Scientist: The site on this DUF2845 domain-containing protein, from a Burkholderiaceae bacterium, mixes prolines and aliphatic side chains with exposed loop backbone and charged residues. A binder has to cover the greasy parts while compensating any polar groups it takes out of water.

The target sequence is: MVSTAIALAALAGCSSSKQLSDGTMLGTMTTQQVPLVMIDGKSYRLAPGARIVGANNSSVTPNQVPPNSNVRYRVDASGQITQVWILPPQQ

The starting minibinder, 87 residues long, is: SLAIILDQIVWNMGQDIRIAVENGKHIEKVRRSLNKVIDLFAYILKKGLMPSKEAKSFVKQLIKVAEKFGKEEFKEQIEKLKKLLNQ

Structure prediction before any mutation:
Amino acid sequence: MVSTAIALAALAGCSSSKQLSDGTMLGTMTTQQVPLVMIDGKSYRLAPGARIVGANNSSVTPNQVPPNSNVRYRVDASGQITQVWILPPQQ
Amino acid sequence: SLAIILDQIVWNMGQDIRIAVENGKHIEKVRRSLNKVIDLFAYILKKGLMPSKEAKSFVKQLIKVAEKFGKEEFKEQIEKLKKLLNQ
């Protein structure tokens, strides 16, 4: 019997995340109860200084984000979102 | 619950800090608000209204956002927040 806990590698990090070369990720976001958001079925907290930017590069509050918005986002070392860019539909 | 309300207060305070510094406006109004939030956490810690470690976790989040965006603008408030961690 192999006693190796192979499944721990899958649980230990966000290594399966679709992180891009600039350290951002892509996903579909819905605001839950501020400061909580859901991205691709995973719950995140917006950091207290987090910025959300609309497709026109203007600041957007979390309550102004349409449900199921396509986003690019950045997560800090503590797992909180520091930046969200709302992507235009189909580019 | 108290933790949910405090989470909202801390998040809103962090937004106010970032926006005020980025726009160069309302810095003194935000300092006054942050002083009130500091007094609130001092009261929570003094009266034991929640576990000390949980309250200090919120205080650490405030220190982090204030240092990130307004280290000089909120230097006095950052010092007050750090003192709360040491009690």
């Amino acid at each position: 019997m192999v006693s190796t806990a192979i499944a721990l590698a899958a649980l230990a990090g966000c290594s399966s995340s679709k992180q891009l070369s600039d350290g951002t990720m892509l996903g579909t976001m819905t605001t839950q109860q501020v400061p909580l958001v859901m991205i691709d079925g995973k719950s995140y907290r917006l950091a207290p200084g987090a910025r959300i930017v609309g497709a026109n590069n203007s600041s957007v509050t979390p309550n102004q984000v349409p449900p199921n918005s396509n986003v690019r986002y950045r997560v800090d070392a503590s797992g909180q979102i520091t930046q969200v860019w709302i992507l235009p539909p189909q580019q | 619950s108290l933790a949910i309300i405090l989470d909202q207060i801390v998040w809103n305070m962090g937004q106010d800090i970032r926006i005020a510094v980025e726009n160069g406006k309302h810095i003194e109004k935000v300092r006054r608000s942050l002083n009130k939030v500091i007094d609130l956490f001092a009261y929570i810690l003094k009266k034991g209204l929640m576990p000390s470690k949980e309250a200090k976790s919120f205080v650490k989040q405030l220190i982090k956002v204030a240092e990130k965006f307004g280290k000089e603008e909120f230097k006095e408030q950052i010092e007050k927040l750090k003192k709360l961690l040491n009690q």

How do they meet?

Colleague: Binder helix 1 lies across target V34, P35 and the stretch from R45 to R51, while helix 3 reaches target P48, G49 and D76. All the structures and binding effects we discuss are computed, not measured.

Scientist: Each mutant changes the binder, and is built on and compared with the best design so far. How would E22D change engagement with the target?

Colleague: It is predicted to weaken engagement, so E22 stays. This helix 1 glutamate forms a salt bridge with target R51. Aspartate keeps the charge but is one methylene shorter, so it may not reach as well. The mutant has no reliable modelled placement to confirm that.

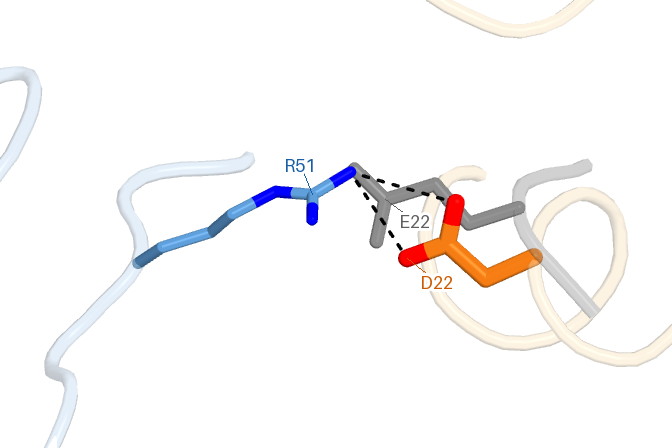
E22D beside target R51, with the old side chain gray, the new one orange and target residues blue. Dashes in these pictures mark polar contacts in a single prediction; only those that persist from model to model count as bonds in the text.

Scientist: Would you keep the R18K mutant or drop it?

Colleague: Drop it; predicted binding suffers badly. R18, on helix 1, hydrogen bonds to the backbone of target G49 and rests against G49 and R51, despite the latter's like charge. The lysine mutant's pose is uncertain, but positive charge alone seems insufficient here.

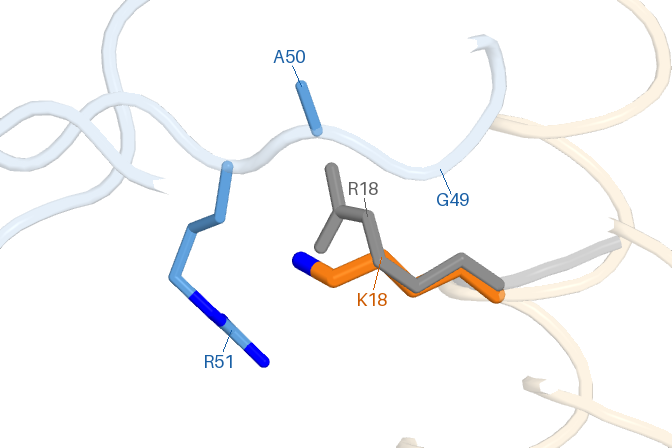
R18K laid onto the earlier design's pose, with target G49, A50 and R51.

Scientist: How does Q8V alter the way the binder recognises the target?

Colleague: Predicted recognition is about unchanged, and Q8 stays. This helix 1 glutamine only grazes target Q33, V34 and P35, and valine grazes the last two. There seems to be little contact to gain or lose.

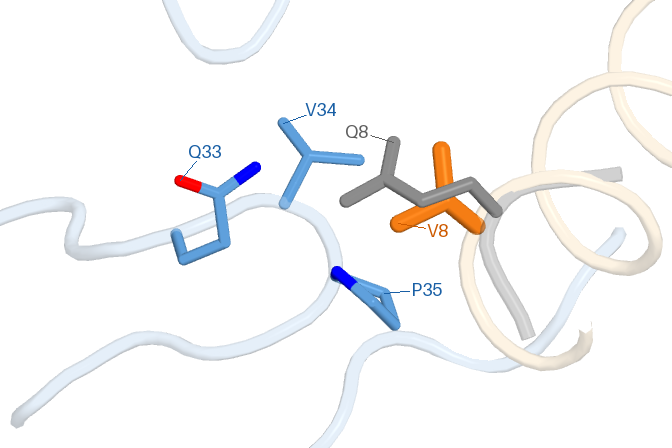
Q8V near target Q33, V34 and P35.

Scientist: What happens to binding in the G14T mutant?

Colleague: It is expected to fall sharply, so glycine remains. G14, on helix 1, just brushes target P48. Threonine's branched side chain may crowd that proline and hold the helix away, although the mutant cannot be placed with confidence.

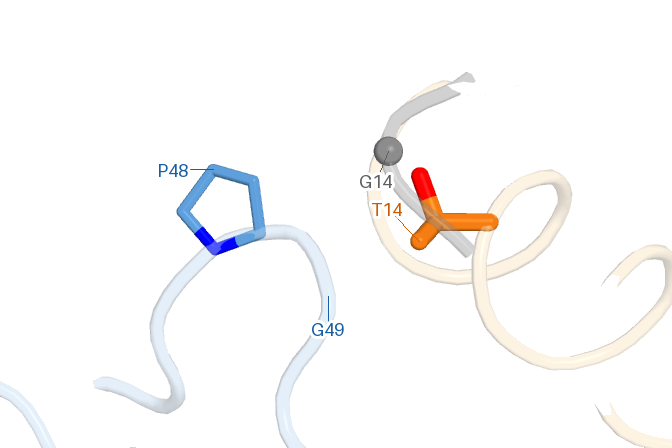
G14T with target P48 and G49.

Scientist: Does Q61A disrupt association with the target?

Colleague: Yes, predicted association weakens, and alanine is not adopted. Q61, on helix 3, makes only glancing contact with target P48 and Q80, and the mutant's placement is unresolved. The contacts don't explain this loss.

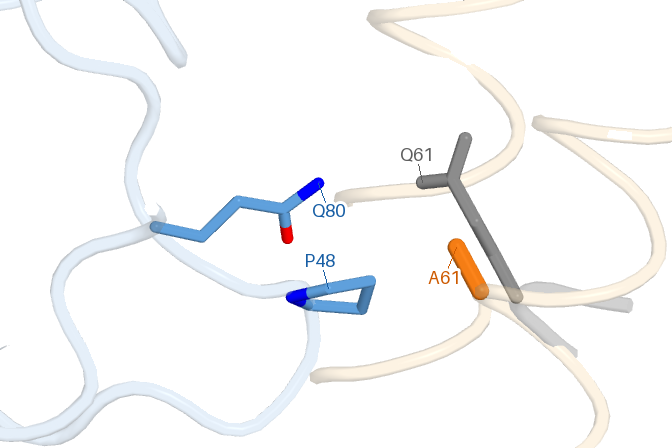
Q61A near target P48 and Q80.

Scientist: How would D7A change engagement?

Colleague: It greatly strengthens predicted engagement, making this the best design so far. D7, on helix 1, touches target P35 and forms a salt bridge with R45. Alanine keeps only the P35 contact, but binder I4 now meets target Q33, and binder V10 meets target P48. A small, helix-friendly residue may let the helix settle better, outweighing the lost charge pair.

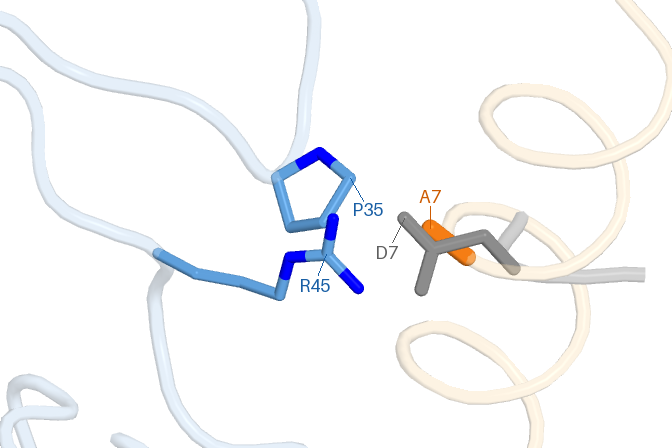
D7A with target P35 and R45.

Scientist: With D7A carried forward, would you keep R18Q or drop it?

Colleague: Drop it; computed binding is far poorer. Glutamine can donate hydrogen bonds, but it is shorter than arginine and may miss the backbone of target G49 while offering little nonpolar surface instead. That is tentative, since no dependable pose emerges.

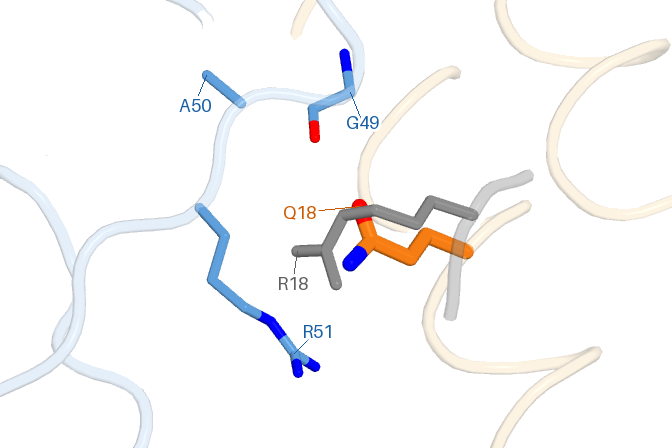
R18Q with target G49, A50 and R51.

Scientist: How does W11Y alter recognition?

Colleague: Predicted recognition improves, so D7A+W11Y becomes the best design so far. The helix 1 tryptophan lies against target V34, P35, L46, A47, P48 and P62. Tyrosine keeps all of these except A47. Its smaller ring may fit this nonpolar patch more comfortably, though the contacts alone don't account for the gain.

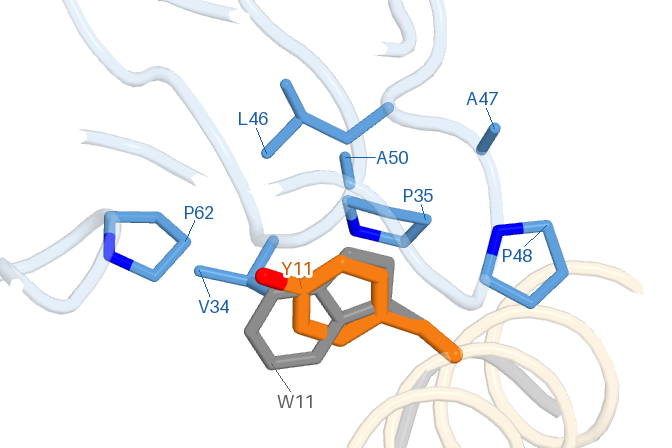
W11Y among target V34, P35, L46, A47, P48 and P62.

Scientist: What happens to binding with A7Y?

Colleague: It is predicted to drop steeply, so A7 stays. Tyrosine retains target P35 and adds contact with R45, but binder I4 loses target Q33 and L36, and binder R18 no longer rests on target R51. Like aspartate, tyrosine reaches R45 yet fares worse than alanine, suggesting that a larger residue here compromises packing elsewhere along the helix.

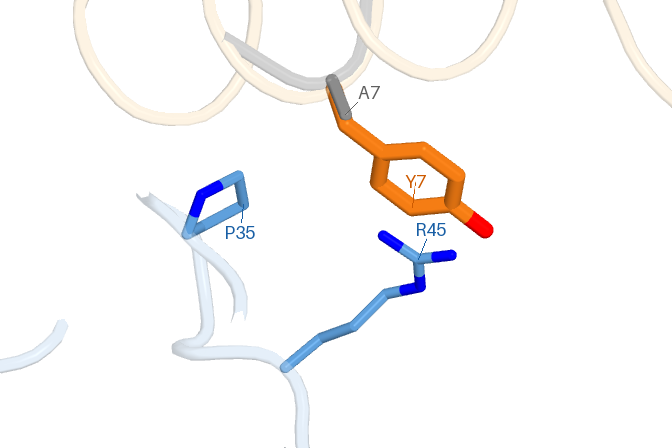
A7Y with target P35 and R45.

Scientist: Does Y11F disrupt association?

Colleague: No, modelled association is essentially unaffected, and Y11 is retained. Phenylalanine covers the same target patch plus A47, while binder I4 loses contact with target L36. The tyrosine hydroxyl therefore appears to contribute little.

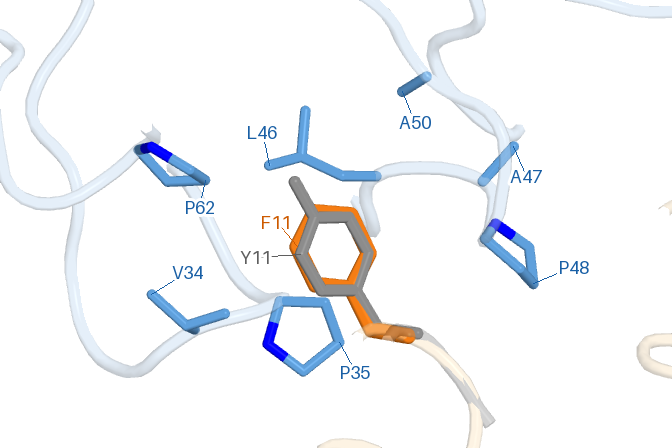
Y11F among target V34, P35, L46, A47, P48 and P62.

Scientist: How would Y11A change engagement?

Colleague: It severely weakens predicted engagement and is set aside. Alanine removes the ring that spans target V34, P35, L46, P48 and P62, and the binder no longer has a well-defined position. A methyl group presumably leaves too much of that surface uncovered.

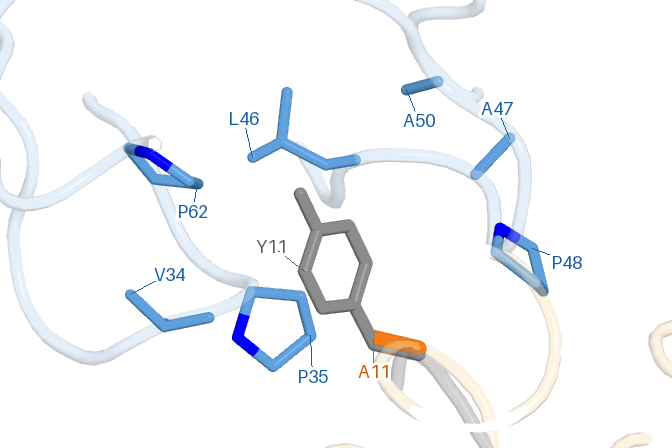
Y11A laid onto the earlier design's pose, with target V34, P35, L46, P48 and P62.

Scientist: Would you keep V10W or drop it?

Colleague: Drop it; binding is expected to suffer. V10, on helix 1, sits against target P48. Tryptophan also reaches target R45 and Q80, and binder Y11 picks up target A47, but the salt bridge from binder K64 to target D76 disappears. The extra bulk may displace helix 3, costing more than the new contacts return.

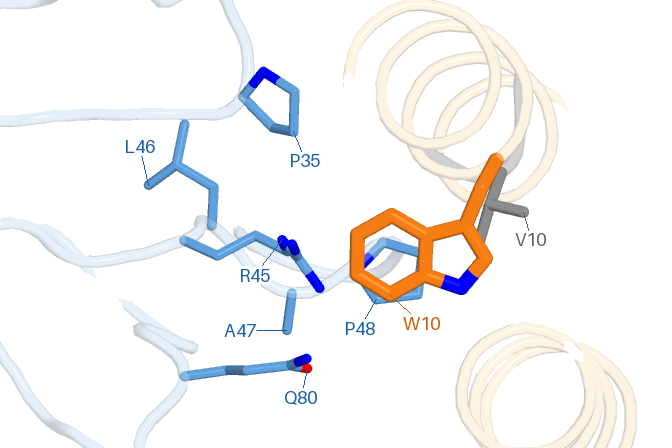
V10W with nearby target residues including R45, P48 and Q80.

Scientist: How does Q61Y alter recognition?

Colleague: Recognition is predicted to worsen greatly, so tyrosine is rejected. In the best design so far, binder Q61 hydrogen bonds to target Q80. A large, rigid ring might break that bond and crowd the target loop around P48, but there is no trustworthy pose to show it.

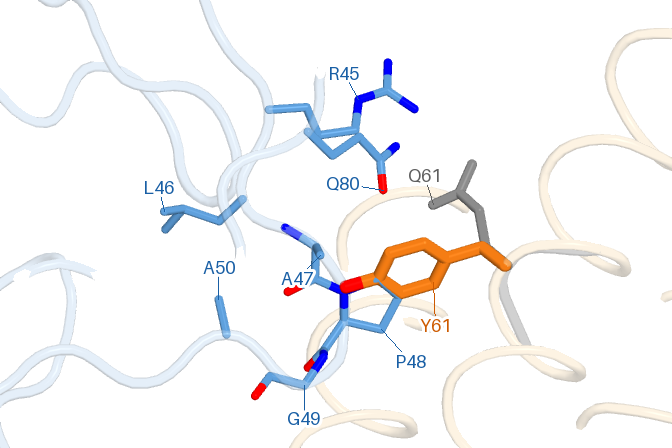
Q61Y laid onto the earlier design's pose, with target R45 through A50 and Q80.

Scientist: What happens to binding in the R18I mutant?

Colleague: It is expected to stay about put, and R18 remains. Isoleucine gives up the hydrogen bond to target G49 and the contact with R51, leaning on G49 instead. Binder I4 also loses target Q33. Nonpolar packing and relief from charge repulsion may offset those losses, whereas lysine would keep the repulsion and glutamine would offer less greasy surface.

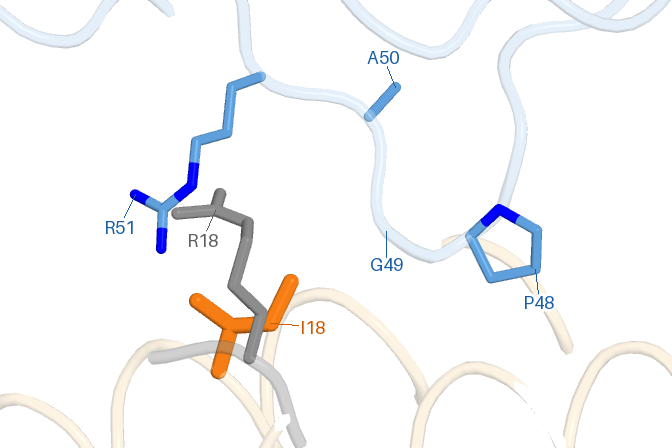
R18I with target P48, G49, A50 and R51.

Scientist: Does Y11V disrupt association?

Colleague: Yes, computed association is heavily disrupted, so tyrosine stays. Where this mutant sits is unclear, but valine is probably too short to span the target patch from V34 and P35 to P48 and P62. Being hydrophobic seems insufficient without the breadth of a ring.

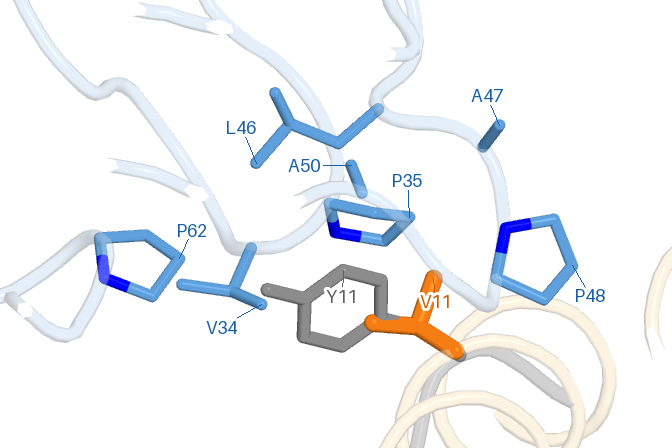
Y11V laid onto the earlier design's pose, with target V34, P35, L46, P48 and P62.

Scientist: How would Q61D change engagement?

Colleague: It strengthens predicted engagement and is carried forward. Aspartate preserves the hydrogen bond to target Q80 and adds contact with P48, while binder K64 gains a hydrogen bond to target S78. A shorter polar side chain may seat helix 3 more closely. That would fit alanine lacking a hydrogen-bonding side chain and tyrosine being too large.

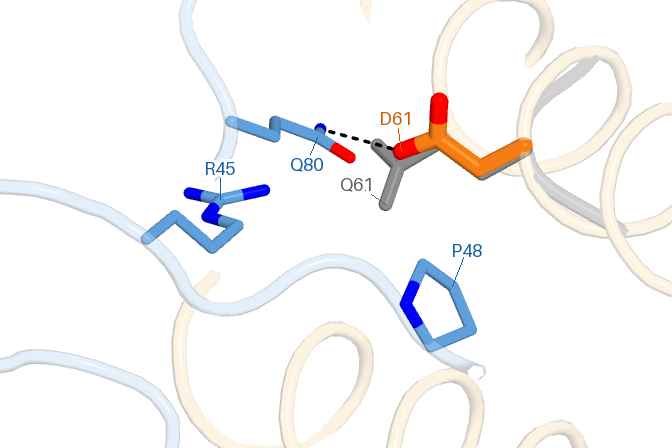
Q61D with target R45, P48 and Q80.

Scientist: Which design is best overall?

Colleague: D7A+W11Y+Q61D, which is predicted to bind far better than the start and has a confidently modelled interface.

Its sequence is: SLAIILAQIVYNMGQDIRIAVENGKHIEKVRRSLNKVIDLFAYILKKGLMPSKEAKSFVKDLIKVAEKFGKEEFKEQIEKLKKLLNQ

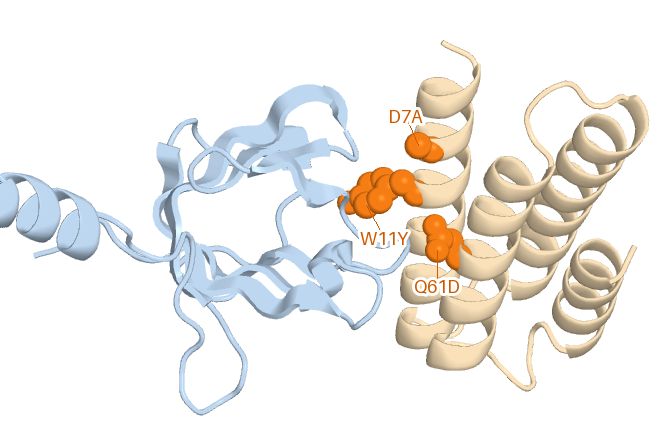
The whole final complex, with the target pale blue, the binder pale orange and side chains that differ from the start as orange spheres.

Scientist: So what does this target want from a binder?

Colleague: The predictions favor a close fit around target P48 and the neighboring nonpolar patch. Binder position 11 needs an aromatic ring, with tyrosine and phenylalanine about equal, tryptophan behind, and alanine and valine far behind. Around it, they favor compact residues: alanine at 7, valine at 10 and glycine at 14. The larger residues tried there all fare worse, even when they add contacts.

Further out, the predictions favor binder glutamate over aspartate at 22, facing target R51, and aspartate at 61, facing target Q80, where alanine and especially tyrosine are best avoided. Binder position 18, beside target G49, accepts arginine or isoleucine, but not lysine or glutamine. Binder Q15 hydrogen bonds to the target loop's backbone, K64 pairs with target D76, and I4, V65 and F69 add packing, though no substitution tests these. Above all, the predictions argue against gaining a local contact at the expense of how both helices sit.